# Designing a minibinder for an HPt domain-containing protein

The target is an HPt domain-containing protein from a Bacteroidota bacterium.

Target sequence: MNCKEAKSTNNMKGKLYDLSQVKMFLGNDKQQLGNMISIFVSETPLMIQALNDNMQSYNLDEVRFYAHKLKSSIDLFQINGLQQDIRSLEKLAGEKNNVATIQQYVSDITNTLEVVIEEIRKEA

Starting binder sequence: EESILFALMDSYGGYDFEYYVFSRIRRRYRRLLRRLRQQSDDDDESRARLRRLIAIFRRALDELAA

A model of the two together, with the target as the first chain:
């Protein structure tokens, strides 16, 4: 029997994202909000995979590219715990120094995004 | 535009979040500009509120285009 109580315990924590900005831009259109969430949920895992694959291959220009692309969704959904981290990742990957630090940012950011994807899915 | 969306989907595994968000914010930005143009010059409070909202939308569009 899988333990659902662990999921309930996690629901007592504050949200990793905030939809109020997106709702402001969409003018209370629930269908467009659902569409935007669906696109984020379906496509962000592809960006995570690309980020991880390029990090493992030390393709730091591509790591920078995907960090730049993820910045838009992080800002729009106000994933505030990642706003500084994604900017640091983009900067460091462009400088091509501190590879171990870049790897740590990729790991932390992708782990948090995976949690966000699971939680934001429930808003649809 | 739909053809731009398809090109993005082909190029990067279909990440069209940025394109979708941009088009939706731009559409509403254009509606806000039309509302401001249609406001009476005598209704300064309503015009000021619209200008503040328009500025927020314009900044978001600029960030997405960068």
């Amino acid at each position: 029997m899988n333990c659902k109580e662990a999921k309930s315990t996690n629901n007592m924590k504050g949200k990793l994202y905030d939809l109020s900005q997106v709702k402001m831009f969409l003018g209370n259109d629930k269908q467009q909000l659902g569409n935007m969430i669906s696109i984020f949920v379906s496509e962000t895992p592809l960006m995570i995979q690309a980020l991880n694959d390029n990090m493992q291959s030390y393709n730091l220009d591509e790591v920078r590219f995907y960090a730049h692309k993820l910045k838009s969704s992080i800002d729009l959904f106000q994933i505030n715990g990642l706003q500084q981290d994604i900017r640091s990742l983009e900067k460091l990957a462009g400088e091509k120094n501190n590879v171990a630090t870049i790897q740590q940012y990729v790991s932390d950011i992708t782990n948090t995004l995976e949690v966000v994807i699971e939680e934001i899915r429930k808003e649809a | 535009e739909e053809s731009i969306l398809f090109a993005l989907m082909d190029s990067y595994g279909g990440y069209d979040f940025e394109y979708y968000v941009f088009s939706r914010i731009r559409r509403r930005y254009r509606r806000l500009l039309r509302r401001l143009r249609q406001q009476s010059d005598d209704d300064d409070e309503s015009r000021a509120r619209l200008r503040r909202l328009i500025a927020i939308f314009r900044r978001a569009l600029d960030e997405l285009a960068a």

Every structure and binding outcome here is a prediction drawn from a computed interface, with nothing measured.

## Around target Phe25

Which way does p.Ala60Lys shift affinity for the target? Upward; predicted affinity rises. The starting binder has no reliable placement on the target. With lysine at this position in its third helix, it settles into a pose where Lys60 hydrogen bonds to target Gln21 and rests against target Phe25. Lysine's long hydrocarbon stem and polar tip probably supply reach that alanine lacks. This design becomes the current lead.

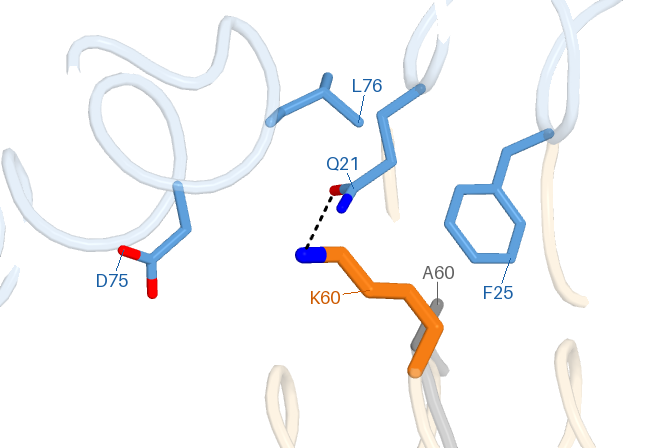
Binder substitution p.Ala60Lys near target Gln21 and Phe25, with the old side chain gray, the new one orange and target residues blue. Here and below, any dashes link polar atoms that lie close in one sampled model; the text counts only contacts that most of the models share.

Does p.Arg28Trp hurt or help binding? It hurts badly, by prediction. Arg28, in the binder's second helix, lies against target Phe25 and Leu26 and hydrogen bonds to their backbone. With tryptophan, no dependable pose emerges. The large, rigid ring may be unable to fit where flexible arginine does, and Arg28 stays.

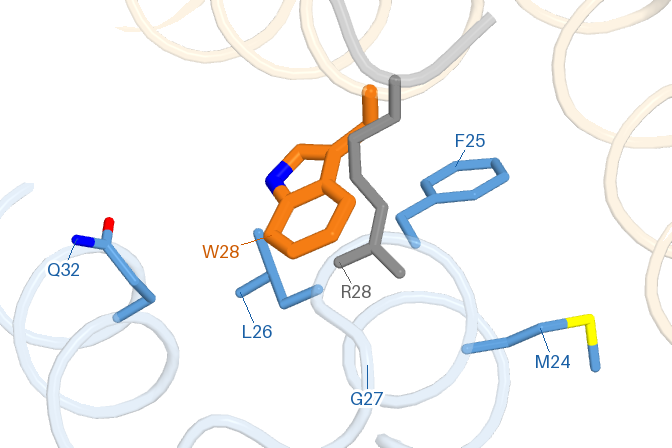
Binder substitution p.Arg28Trp beside target Phe25, Leu26 and Gly27.

Does p.Asp16Ser/p.Ile56Leu/p.Phe57His weaken or strengthen binding? It strengthens predicted binding, and this design becomes the current lead. In the third helix, His57 keeps phenylalanine's contact with target Phe25 and adds a hydrogen bond to its backbone, while binder Arg28 loses its own bond there. Leu56 touches target Met24 but gives up isoleucine's contact with Phe25. In the second helix, Ser16 only grazes target Glu43, as aspartate did, but removes a negative charge beside it.

Binder Leu53 also reaches target Met24, and Arg28 meets target Gly27. The histidine bond and the charge removal are both plausible benefits, but the substitutions arrive together, so none can claim the gain.

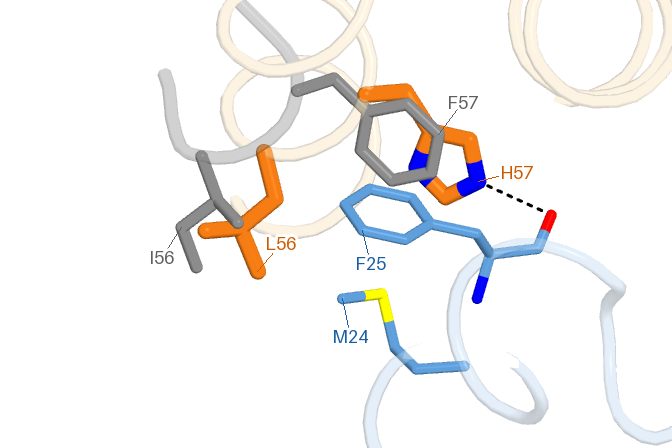
Binder substitutions p.Phe57His and p.Ile56Leu beside target Met24 and Phe25.

Does p.Lys60Pro improve binding, or is it a liability? It is a severe predicted liability. In the current lead, Lys60 rests on target Phe25; with proline, the binder cannot be placed with confidence. Proline lacks both lysine's reach and the backbone NH that a helix relies on, so it may distort the third helix as well as remove a contact. Lys60 stays.

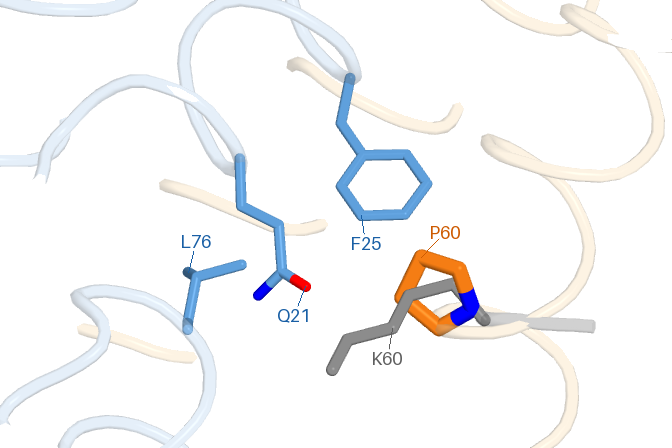
Binder substitution p.Lys60Pro laid onto the earlier pose, near target Gln21, Phe25 and Leu76.

## The first helix and the edge of the second

Could p.Met9Arg weaken the interaction? Unlikely; predicted binding stays similar. Neither methionine nor arginine makes a consistent target contact from this spot in the binder's first helix, so the added charge apparently has little to act on. The current lead keeps Met9.

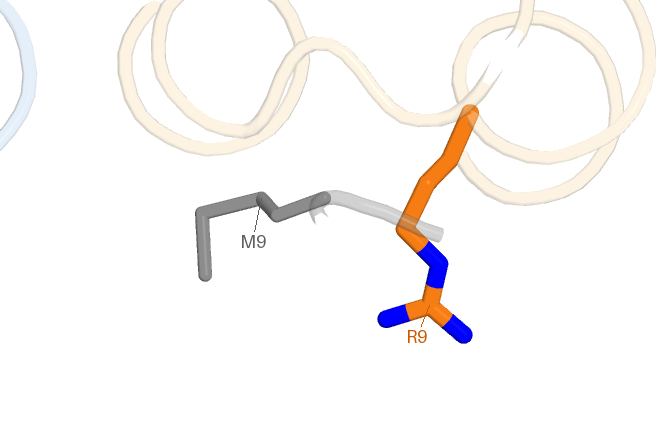
Binder substitution p.Met9Arg, with the old binder laid onto the new pose and no target residue close enough to draw.

Does p.Arg28His strengthen binding? Yes, in the model it does. By now, Arg28 touches target Leu26 and Gly27 without a hydrogen bond. His28 keeps both contacts, adds one with target Phe25 and restores the bond to that residue's backbone. Since tryptophan fares so poorly here, a ring alone is not enough; a compact side chain able to hydrogen bond seems to suit the site. This is the new current lead.

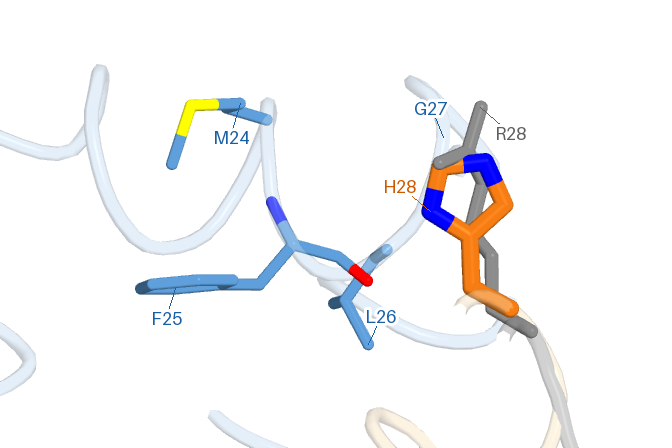
Binder substitution p.Arg28His beside target Phe25, Leu26 and Gly27.

In which direction does p.Arg27Lys move affinity? Neither; it is likely unchanged. Arg27, in the binder's second helix, only brushes target Gln32, and lysine has no lasting contact. Elsewhere, binder Glu18 gains packing against target Lys69, without evident benefit. Exchanging positive residues at the margin seems to cost little, and Arg27 stays.

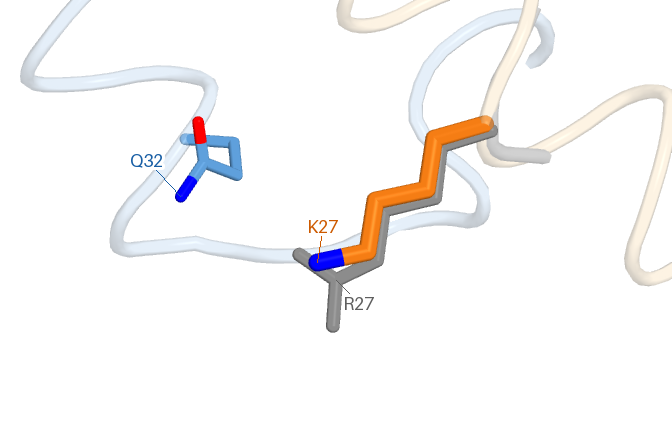
Binder substitution p.Arg27Lys near target Gln32.

Does p.Leu5Thr hurt or help? Neither, according to the prediction. Leucine and threonine both lack a stable target contact at this first-helix position, which probably explains why a smaller, more polar side chain makes so little difference. The current lead keeps Leu5.

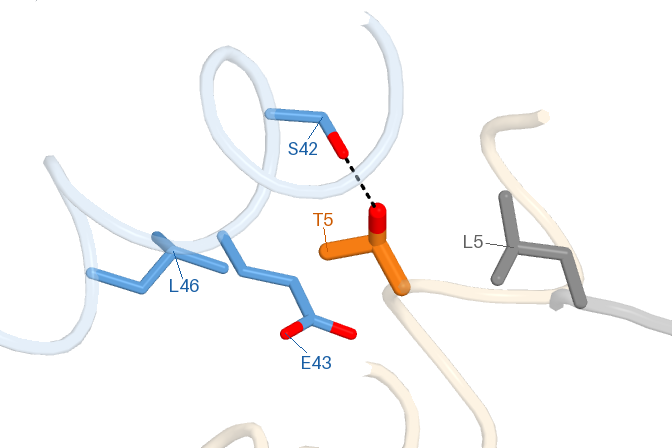
Binder substitution p.Leu5Thr near target Ser42, Glu43 and Leu46, with the old binder laid onto the new pose.

## Across the binding face

Does p.Met9Ile/p.Ile25Leu/p.Lys60His weaken or strengthen binding? It weakens predicted binding sharply. In the current lead, binder Met9 now touches target Glu43, while binder Ile25, in the second helix, and Lys60 both lean on target Phe25. The variant has no trustworthy pose. Reshaping two neighbors of Phe25 at once may spoil the fit, but the loss cannot be assigned to any one substitution, and none is kept.

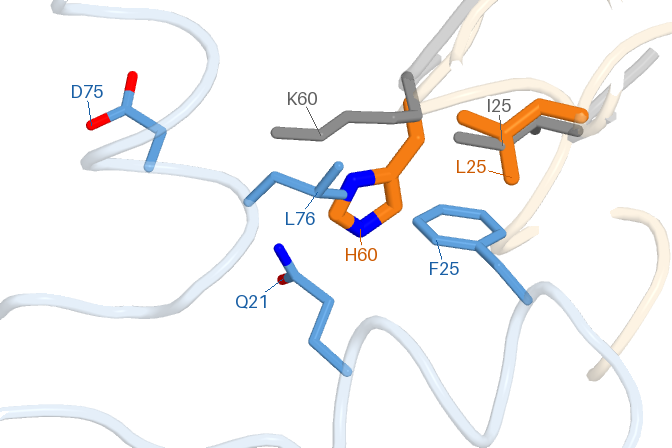
Binder substitutions p.Lys60His and p.Ile25Leu near target Gln21, Phe25 and Leu76.

Is p.Tyr15Phe an improvement or a liability? Neither; it is predicted to be neutral. From the loop before the binder's second helix, Tyr15 touches target Glu43, Met47 and Lys69 and hydrogen bonds to target Ser73. Phenylalanine lacks the hydroxyl and only skims Glu43. The contacts do not explain why losing so much costs so little, though the result suggests they are dispensable. Tyr15 stays.

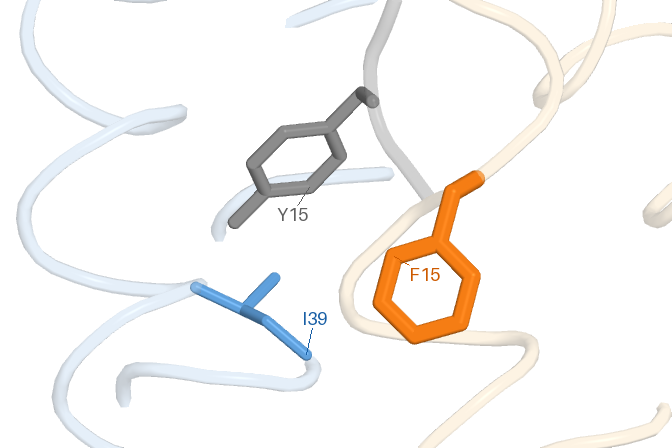
Binder substitution p.Tyr15Phe near target Ile39, with the old binder laid onto the new pose.

Might p.His28Asn weaken the interaction? Probably not; modeled binding holds about level. Asparagine keeps the contact with target Phe25 and the hydrogen bond to its backbone, but loses target Leu26 and Gly27. Binder His57 meanwhile picks up target Met24. This supports the idea that position 28 needs a compact hydrogen-bonding group more than a ring. With no clear gain, His28 stays.

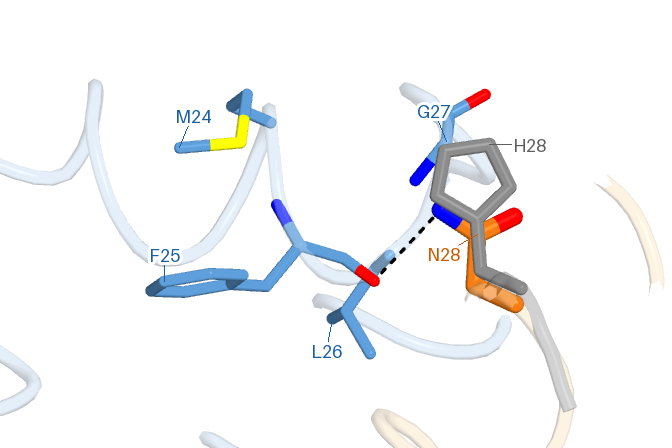
Binder substitution p.His28Asn beside target Phe25, Leu26 and Gly27.

## The start of the second helix and its neighbors

Does p.Met9Glu/p.Tyr15Gly/p.Glu18Asn strengthen binding? No, predicted binding gets weaker. Glu9 loses methionine's contact with target Glu43, and Gly15 gives up tyrosine's contacts, only just reaching target Lys69. In the second helix, Glu18 forms a salt bridge with Lys69 and both touches and hydrogen bonds to target Ser72; neutral Asn18 keeps only the hydrogen bond.

The pose also shifts. Binder Tyr12 gains contacts with target Lys71, Ser72 and Asp75, but binder Phe17 loses its backbone hydrogen bond to target Glu43, His28 its bond to target Phe25, and Leu53 its contact with target Met24. The missing salt bridge is a plausible cause, though a more flexible loop could contribute too. The current lead stands.

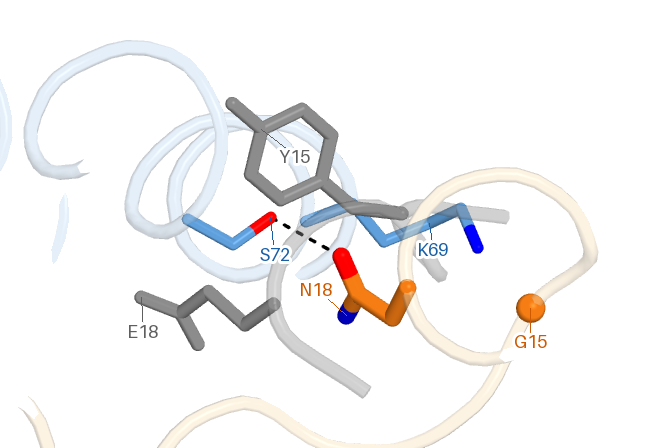
Binder substitutions p.Tyr15Gly and p.Glu18Asn near target Lys69 and Ser72, with the old binder laid onto the new pose.

Which way does p.Leu5Phe/p.Tyr15Phe/p.Phe17Trp shift affinity? Neither way; expected affinity is about the same. Binder Phe17, early in the second helix, sits in a largely hydrophobic pocket of target Met36, Ile39, Phe40, Ser73, Leu76 and Phe77. Tryptophan keeps most of these contacts and hydrogen bonds to Ser73, but loses Phe40 and the backbone bond to target Glu43. Phe5 reaches Glu43, which leucine does not, while Phe15 loses tyrosine's contacts. The pocket appears to accept a larger ring, although gains and losses may be canceling. None of these substitutions is kept.

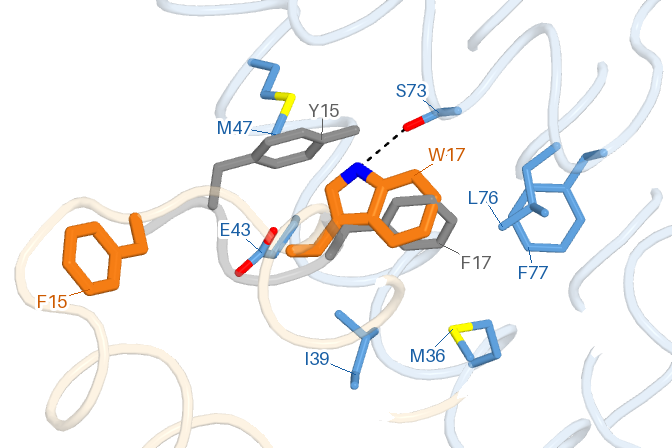
Binder substitutions p.Phe17Trp and p.Tyr15Phe, with target Met36, Ile39, Glu43, Met47, Ser73, Leu76 and Phe77.

## Along target Met36 and Ser72

Does p.Val21Ala hurt or help binding? It helps, by prediction. Val21, in the binder's second helix, touches target Met36 and Leu76, whereas alanine touches only Met36. Binder Lys60 now reaches Leu76, while His28 stops packing against target Phe25. The smaller side chain may let the helices settle more comfortably, and alanine also favors a helix more than branched valine does. This design becomes the current lead.

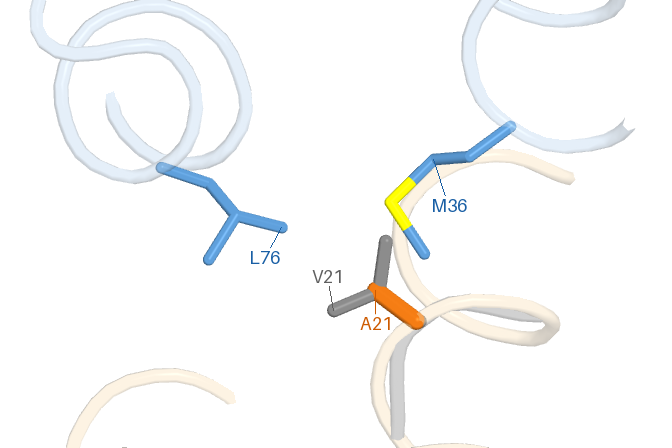
Binder substitution p.Val21Ala beside target Met36 and Leu76.

Does p.Tyr20Phe weaken or strengthen binding? Neither; predicted binding is steady. Both rings lie against target Asn35, Met36 and Ile39 from the binder's second helix, but phenylalanine cannot make tyrosine's hydrogen bond to Asn35. A close approach of like charges, binder Glu63 and target Asp75, also disappears. Either the ring does most of the work or those changes offset each other. Tyr20 stays.

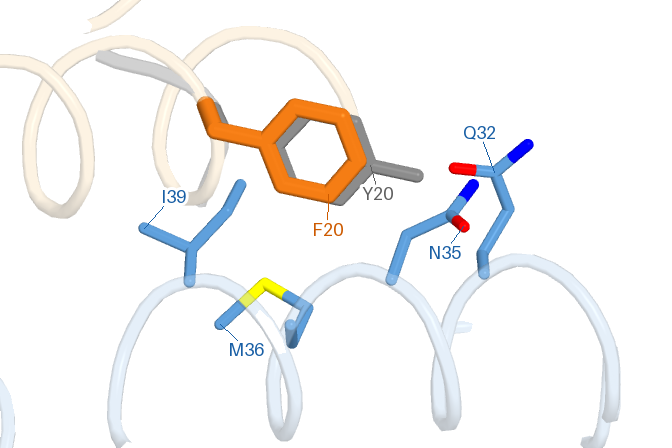
Binder substitution p.Tyr20Phe beside target Asn35, Met36 and Ile39.

Does p.Glu18Asp improve binding, or is it a liability? It is a major liability in the prediction. Binder Glu18 lies against target Lys69 and Ser72, forming a salt bridge with the first and a hydrogen bond with the second. Aspartate has the same charge, yet leaves the binder without a credible pose. Being one carbon shorter, it probably cannot reach both partners well. Asparagine, in the earlier combined design, is similarly short. Glu18 stays.

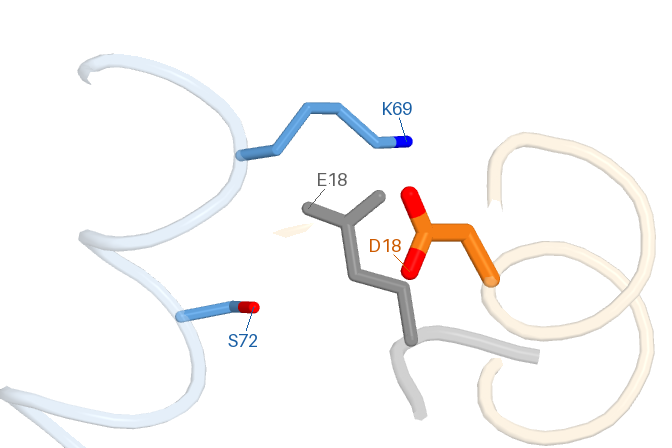
Binder substitution p.Glu18Asp laid onto the earlier pose, near target Lys69 and Ser72.

## The whole interface

The best design overall carries p.Asp16Ser/p.Val21Ala/p.Arg28His/p.Ile56Leu/p.Phe57His/p.Ala60Lys. It has a confidently modeled interface and is predicted to bind far better than the starting binder.

Final binder sequence: EESILFALMDSYGGYSFEYYAFSRIRRHYRRLLRRLRQQSDDDDESRARLRRLIALHRRKLDELAA

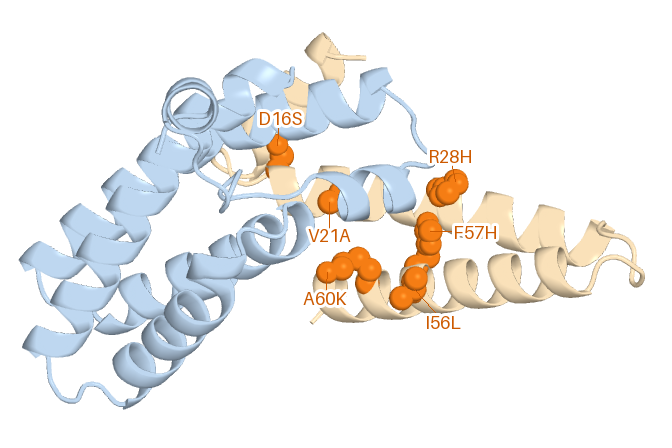
The final complex, with the target pale blue, the binder pale orange and side chains that differ from the start as orange spheres.

The predictions favor a second helix that lays aromatic rings on the target's hydrophobic surface: binder Phe17 in the pocket lined by target Met36, Ile39, Phe40, Leu76 and Phe77, and binder Tyr20 beside target Asn35. Next to them, binder position 21 does better with alanine than valine. Binder Glu18 appears to need its full length to bridge target Lys69 and Ser72, and binder Ser16 and the Phe17 backbone hydrogen bond to target Glu43.

Around target Phe25, the predictions favor nonpolar contact from binder Ile25 and the long stem of Lys60, both of which also reach target Leu76. Compact polar side chains bond to the Phe25 backbone: histidine or asparagine at binder position 28, and histidine at 57. Binder Leu53 covers neighboring target Met24.

Binder positions 5, 9 and 27 tolerate the single substitutions tried, and the hydroxyls of Tyr15 and Tyr20 seem optional. What the predictions advise against in the binder is tryptophan's bulk at 28, proline at 60, a shortened side chain at 18 and, more tentatively, reshaping 25 and 60 together.